# Fitting a minibinder to methionine–tRNA ligase

The binder in this study covers two neighbouring stretches on the surface of methionine–tRNA ligase from Candidatus Woesebacteria. One is a polar loop of glutamate, serine and lysine. The other includes two short strands and the turn between them, and offers prolines, methionines and exposed backbone.

Target sequence: MDEITIDDFSKIEIRVGKVIEATLVPESSKLIKLGVSFGESGERTVFAGIKAWYQPEDLVGKNFVFVYNLKPKPMMGELSQGMMMAAEDEGEKECVLLIPDKDIPEGTRVH

The binder is a helical miniprotein of 84 residues.

Starting sequence: NPLEEFVELIFETLDEAEEILANALYGGRRLAEAGDEEKLREYIMASIEMVIDDEELFRRMEEMFDKYGLIEEFRRAYREVLRQ

Folding the sequences together gives this model.
Amino acid sequence: MDEITIDDFSKIEIRVGKVIEATLVPESSKLIKLGVSFGESGERTVFAGIKAWYQPEDLVGKNFVFVYNLKPKPMMGELSQGMMMAAEDEGEKECVLLIPDKDIPEGTRVH
Amino acid sequence: NPLEEFVELIFETLDEAEEILANALYGGRRLAEAGDEEKLREYIMASIEMVIDDEELFRRMEEMFDKYGLIEEFRRAYREVLRQ
């Protein structure tokens, strides 16, 4: 695995996002559809494959960590704009979302 | 709905390339049925961009849209992608 520089890492825009809406995707056993606020950076739809570990009510109103600068991805007739970050073990037996350890405004860039 | 249930099962077992194709078609048909021509064009354009550099996957995507009666919508979106 090649090492990267800090400049390489800086190309990835990671931000705190507040989940303001979360709904199950009936046609998927894996996906939850998220409405995510990034404060002044706006709102986005993000699909996350976390249904096996989380319910919508576990998510709404809370801050999580997202990759922000991804090209829109077609998902179930909508465009997903970003990626919810998670720690996931081998074999996908555990999936744990990342949160700020203290209150911080949605949209704050993670460095 | 048998079609939606079938698509769900396919999505859960597909490799990345097949998932791209399935999402493109399912989303395209859903948007076409809803009559939202602008969202349909944007959706197909985004789908094409995922495969534009893979000649074989592009052809498979085109063939799927043709099979389900959306070839004209696909071609219009493709022309838009080429204009960018």

All structures and outcomes here come from a structural model, so they are plausible predictions that no experiment has checked. Each trial modifies the best design so far and is compared with it. Target residues are always labelled as such, and all others belong to the binder.

## Trial 1: F11N and E49D

Problem: F11, on helix 1, rests against target M76, while E49, on helix 3, has no lasting contact. What happens with F11N and E49D together?

Solution: Predicted affinity is higher, and both substitutions are carried forward. The binder shifts, and N11 hydrogen-bonds to target S29 and the backbone of target E27 and S29, with a backbone hydrogen bond to target K30 as well. V7 now meets target E27, and I10 meets target M76. Asparagine's amide probably suits the polar loop, though this trial cannot separate its effect from that of D49, which stays out of contact.

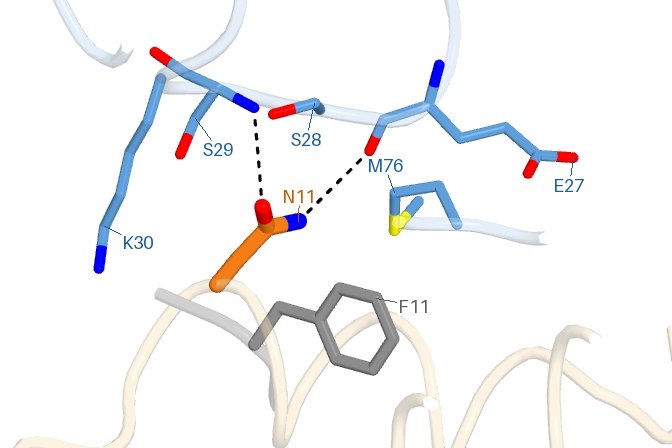
F11N beside target E27 to K30 and M76, with the old side chain gray, the new one orange and target residues blue. Each close-up shows one of several predicted models, with close polar atoms joined by dashes; the description keeps to bonds found in a majority of the models.

## Trial 2: N11F and M50E

Problem: N11 bonds to the polar loop, and M50, on helix 3, lies against target K73 and P74. How do N11F and M50E fare?

Solution: The pair lowers predicted affinity and is dropped. E50 forms a salt bridge with target K73 and still touches target P74, but F11 finds no stable partner, and V7 and I10 lose their contacts. The new charge pair apparently cannot repay the losses along helix 1.

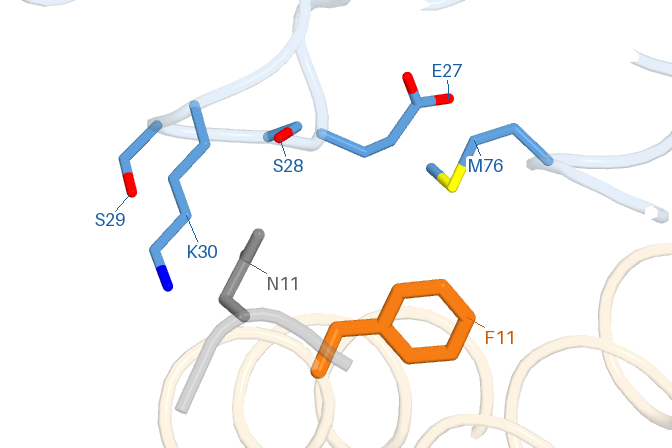
N11F with target E27 to K30 and M76.

## Trial 3: Y43F and A46F

Problem: On helix 3, Y43 covers target P74, G77, E78 and L79 and hydrogen-bonds to the backbone of target G77. A46 sits against target P72 and P74. What do Y43F and A46F do?

Solution: Predicted affinity is far lower, and the model cannot place the binder reliably. A phenyl ring may be too large for alanine's place against the prolines, although the tyrosine hydroxyl disappears in the same step. Neither substitution is kept.

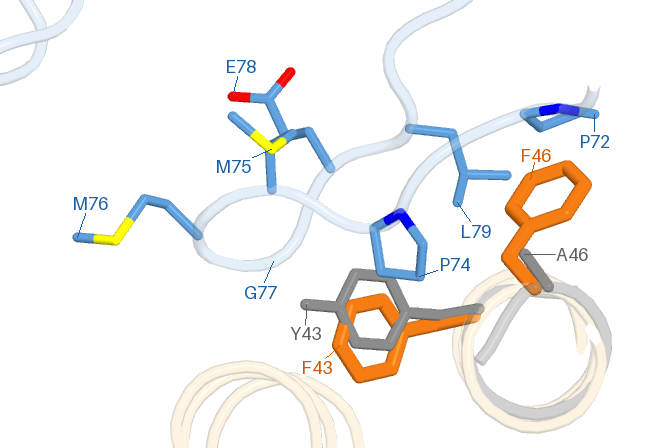
Y43F and A46F laid onto the earlier design's pose, with target P72 and P74 to L79.

## Trial 4: M50Q

Problem: M50 leans on target K73 and P74. What follows from M50Q, which puts a polar side chain of similar length there?

Solution: Predicted affinity is lower, so methionine stays. Q50 touches target P74 but no longer target K73, and N11 loses its backbone bond to target K30. Methionine is probably a better match for the proline ring and the lysine's hydrocarbon stem.

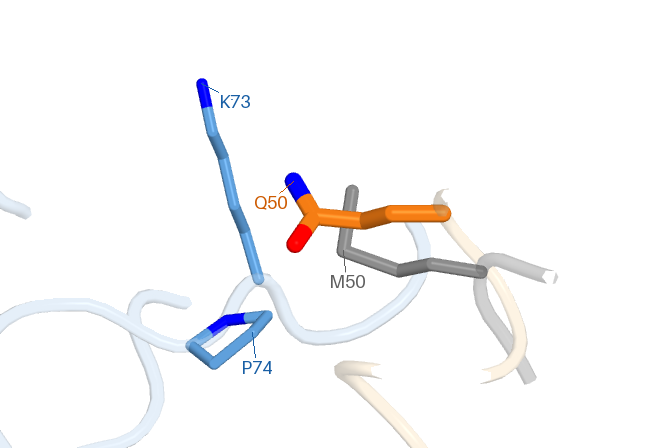
M50Q next to target K73 and P74.

## Trial 5: V7L and Y43N

Problem: V7, on helix 1, touches target E27, and Y43 spans target P74 and G77 to L79. How does the design respond to V7L with Y43N?

Solution: The variant has much lower predicted affinity and is set aside. No dependable bound arrangement emerges. Small, polar asparagine may fail to cover the surface under the tyrosine ring, but the larger leucine at position 7 could also contribute.

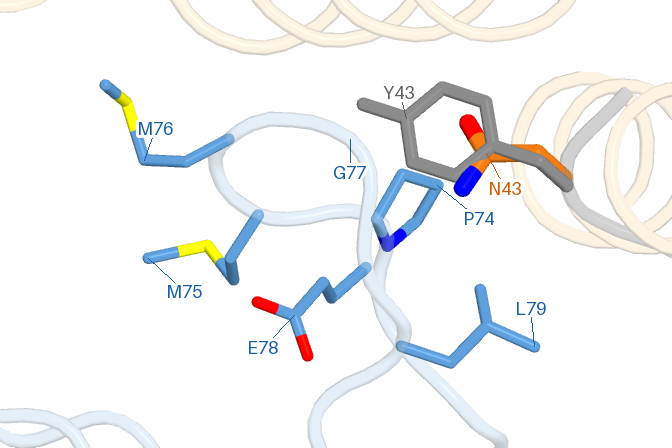
Y43N with target P74 to L79.

## Trial 6: Y26N

Problem: Y26, on helix 2, hydrogen-bonds to target E27 and presses against target M76. What is the effect of Y26N?

Solution: Predicted affinity falls far lower, and tyrosine is retained. N26 makes no lasting contact and the binder moves, losing the V7 and I10 contacts and the bond from N11 to the backbone of target E27. Tyrosine seems to link the two target stretches, with a reach and a ring that asparagine lacks.

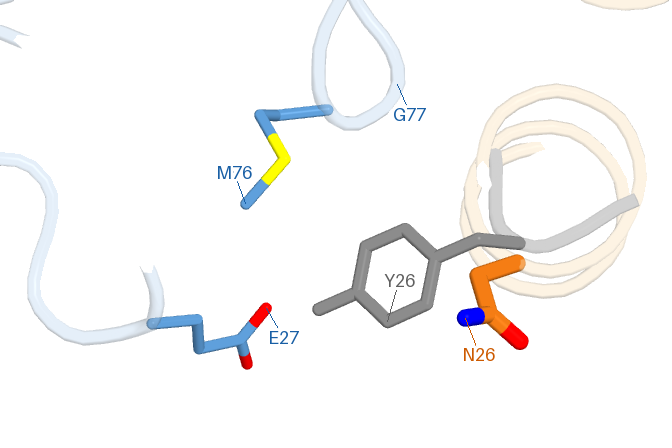
Y26N near target E27, M76 and G77.

## Trial 7: L31Q

Problem: L31, on helix 2, only grazes target G77. Does L31Q make a difference?

Solution: It does: predicted affinity is far lower, with no trustworthy placement of the binder, so leucine stays. Such a faint contact does not explain the loss. Leucine might help hold the binder's own helices together.

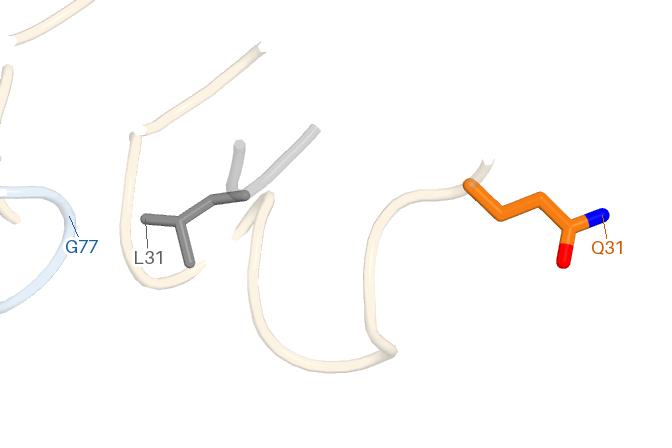
L31Q laid onto the earlier design's pose, beside target G77.

## Trial 8: I10Q and L31I

Problem: I10, on helix 1, lies against target M76, and L31 brushes target G77. What comes of I10Q with L31I?

Solution: Lower predicted affinity rules out the pair. I31 sits more firmly against target G77, but Q10 leaves target M76, and N11 loses its backbone bonds with target E27, S29 and K30. Removing a nonpolar partner for the methionine may loosen helix 1, though neither substitution is tested alone.

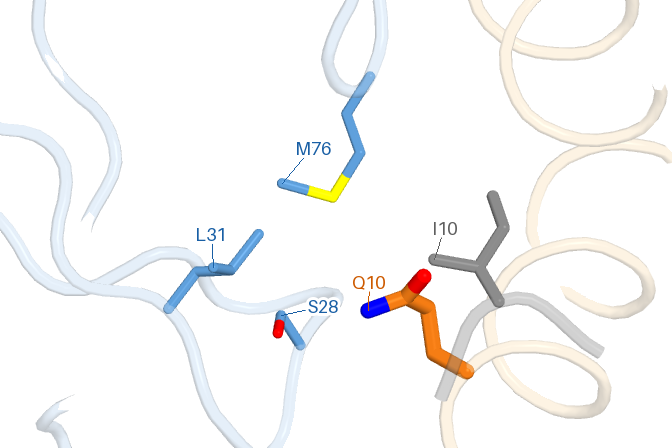
I10Q with target S28, L31 and M76.

## Trial 9: Y26K

Problem: Y26 touches both the acidic target E27 and the nonpolar target M76. How does Y26K, with its positive charge, compare?

Solution: Predicted affinity is much lower, and lysine is rejected. K26 forms no stable salt bridge or other target contact. The binder shifts and N23 gains a bond to the backbone of target P74, but the V7 and I10 contacts go, as does the N11 bond to target E27. Like asparagine, lysine apparently cannot replace a rigid ring with a polar tip.

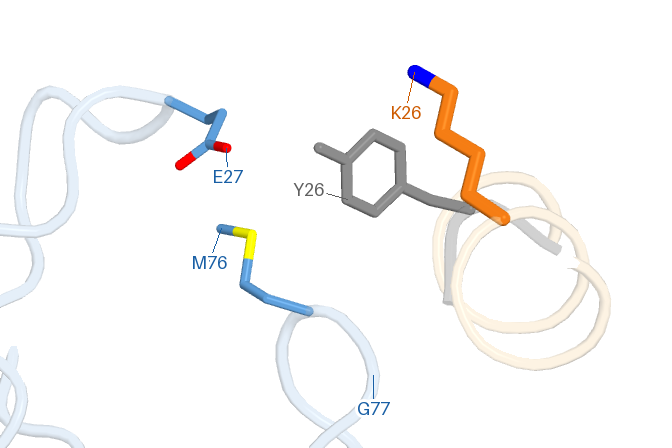
Y26K near target E27, M76 and G77.

## Trial 10: I10L and N11S

Problem: I10 contacts target M76, while N11 bonds to target E27, S29 and K30. What happens with I10L and N11S, which each stay within a chemical class?

Solution: Together they give far lower predicted affinity and are discarded. In the shifted complex, L10 has no stable contact, S11 merely rests on target K30, and Y26 loses its bond to target E27. Serine is probably too short to reproduce the amide's bonds, and leucine's different branching may matter too.

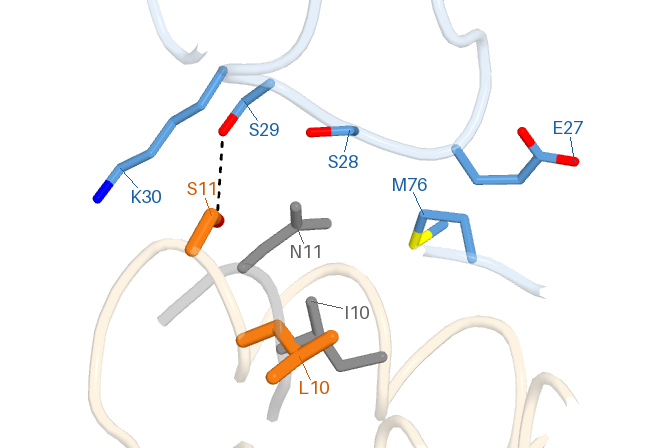
N11S and I10L with target E27 to K30 and M76.

## Trial 11: E8R

Problem: E8, on helix 1, touches target E27 in the starting design but has no lasting contact in the best design so far. What does the charge reversal E8R do?

Solution: Predicted affinity is higher, and E8R is carried forward. R8 has no stable target contact either, and N11 loses its backbone bond to target K30, so the contacts do not explain the gain. Reduced repulsion from target E27 is one possibility.

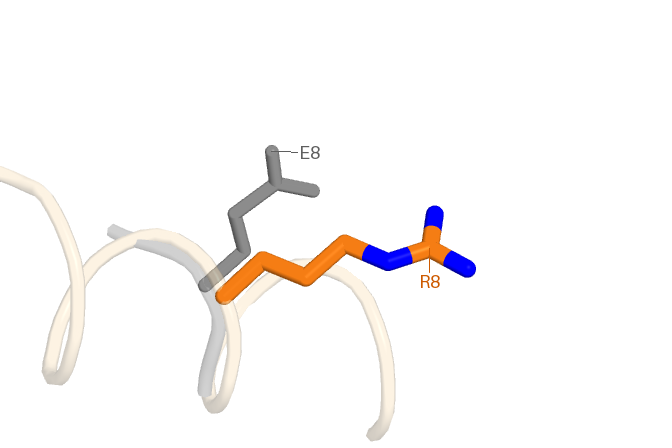
E8R, with no target residue close enough to draw.

## Trial 12: Y26V and Y43L

Problem: Y26 joins target E27 and M76, and Y43 covers target P74 and G77 to L79. What results from Y26V and Y43L?

Solution: Predicted affinity is far lower, so both tyrosines remain. The model finds no convincing way to seat the binder. Given the earlier substitutions at position 26, losing that tyrosine could be enough, but this pair does not reveal each one's share.

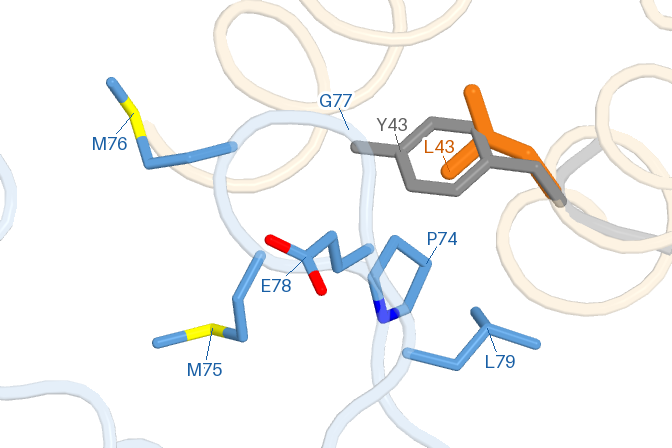
Y43L laid onto the earlier design's pose, with target P74 to L79.

## Trial 13: L31Y

Problem: L31 makes only glancing contact with target G77. How does the larger side chain of L31Y fare?

Solution: It gives much lower predicted affinity and is not kept. Yet Y31 rests on target G77 and bonds to its backbone, while V7, Y26 and E42 gain contacts with target M76, G77 and L79, respectively. These additions do not account for the result. As with glutamine, the binder's own packing may suffer.

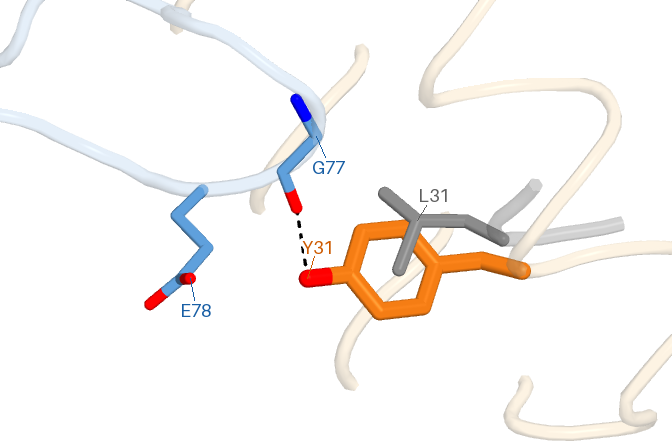
L31Y beside target G77 and E78.

## Trial 14: R29L

Problem: R29, on helix 2, has no persistent contact with the target. What does R29L change?

Solution: Predicted affinity comes out higher, and R29L joins the best design so far. L29 also has no lasting target contact, leaving the cause unclear. Leucine might steady the helix that carries Y26.

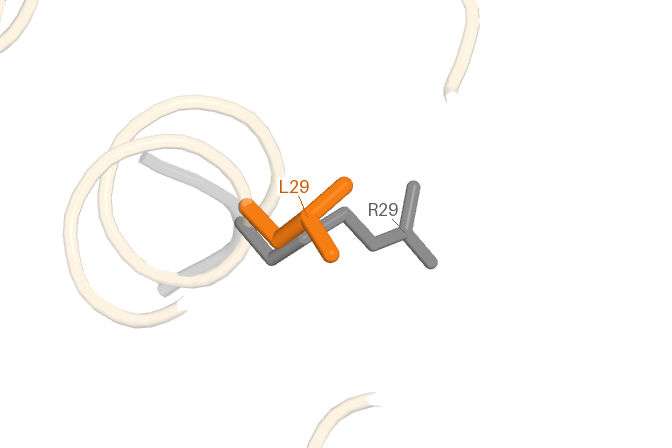
R29L, with no target residue near enough to show.

## Trial 15: N23E and E42I

Problem: N23, on helix 2, hydrogen-bonds to the backbone of target M76, and E42, on helix 3, skims target L79. What do N23E and E42I bring?

Solution: Predicted affinity is essentially unchanged, and the pair is not adopted. E23 keeps the backbone bond and adds contact with target M75, while I42 remains at the fringe of target L79. Both positions may be tolerant, unless opposing effects cancel.

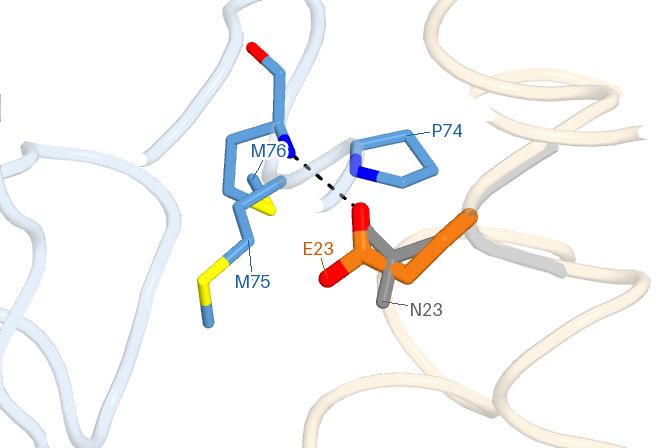
N23E with target P74, M75 and M76.

## Trial 16: N11F

Problem: N11 nestles against target S28 and S29, bonding to target S29 and the backbone of target E27 and S29. What does N11F do alone?

Solution: Predicted affinity is far lower, so asparagine stays. F11 lies against target M76, I10 loses its contact there, and E4 meets target P26 and the like-charged target E27. This isolates position 11 and suggests that its bonds to the loop drive the gain in trial 1.

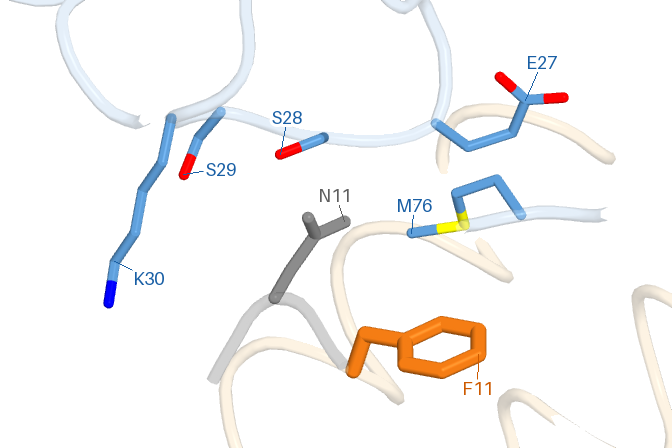
N11F among target E27 to K30 and M76.

## Trial 17: Y43L

Problem: Y43 lies across target P74, G77, E78 and L79, with a bond to the backbone of target G77. What does Y43L do alone?

Solution: Predicted affinity stays about the same, and tyrosine is retained. L43 touches target P74 and G77 without the hydrogen bond. N23 gains contact with target P74 and Y26 with target G77, while N11 loses packing against target S29 and M50 against target P74. Nonpolar coverage seems sufficient here, which points to Y26V as the main cost in trial 12.

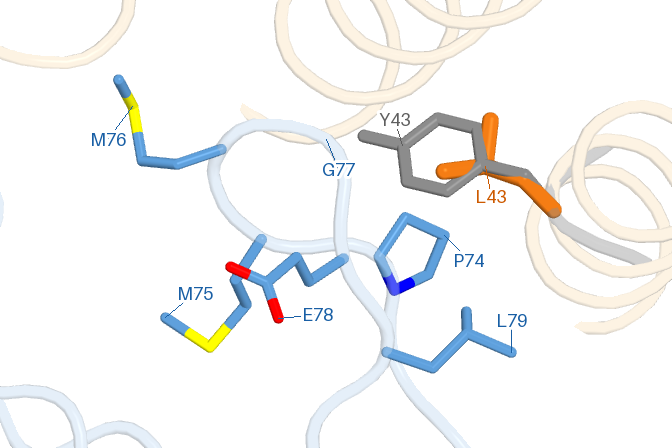
Y43L with target P74 to L79.

## What this target wants from a binder

The best design overall carries E8R, F11N, R29L and E49D. Its predicted affinity is far higher than the starting design's, and its interface is modelled with confidence.

Final sequence: NPLEEFVRLINETLDEAEEILANALYGGLRLAEAGDEEKLREYIMASIDMVIDDEELFRRMEEMFDKYGLIEEFRRAYREVLRQ

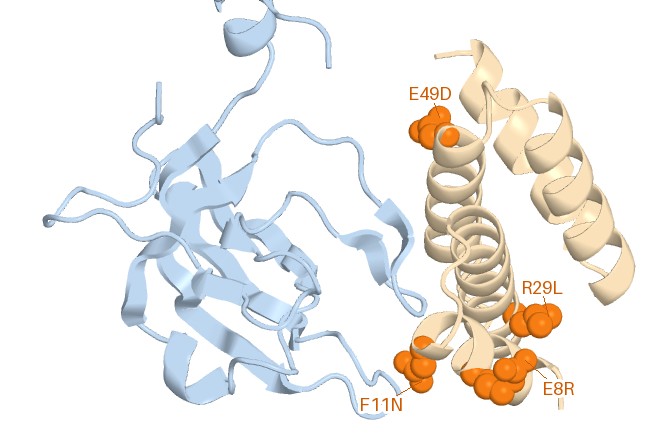
The final complex, with the target pale blue, the binder pale orange and the side chains that differ from the start as orange spheres.

At the target's polar loop, the predictions favor asparagine at position 11, whose amide can both donate and accept hydrogen bonds. They also favor tyrosine at 26, reaching both target E27 and M76. Around these, V7 contacts target E27, I10 meets target M76 and makes a backbone bond to target K30, and position 23 bonds to the backbone of target M76.

Near target P74, the predictions favor nonpolar coverage: tyrosine or leucine at 43, methionine over glutamine at 50, and probably a small residue at 46. They also prefer arginine at 8 and leucine at 29 and 31, despite little or no target contact.

The changes to avoid, by these predictions, are phenylalanine at 11, loss of the tyrosine at 26, and glutamine or tyrosine at 31. Paired substitutions cast less certain doubt on polar residues at 10 and 43, serine at 11 and bulk at 46.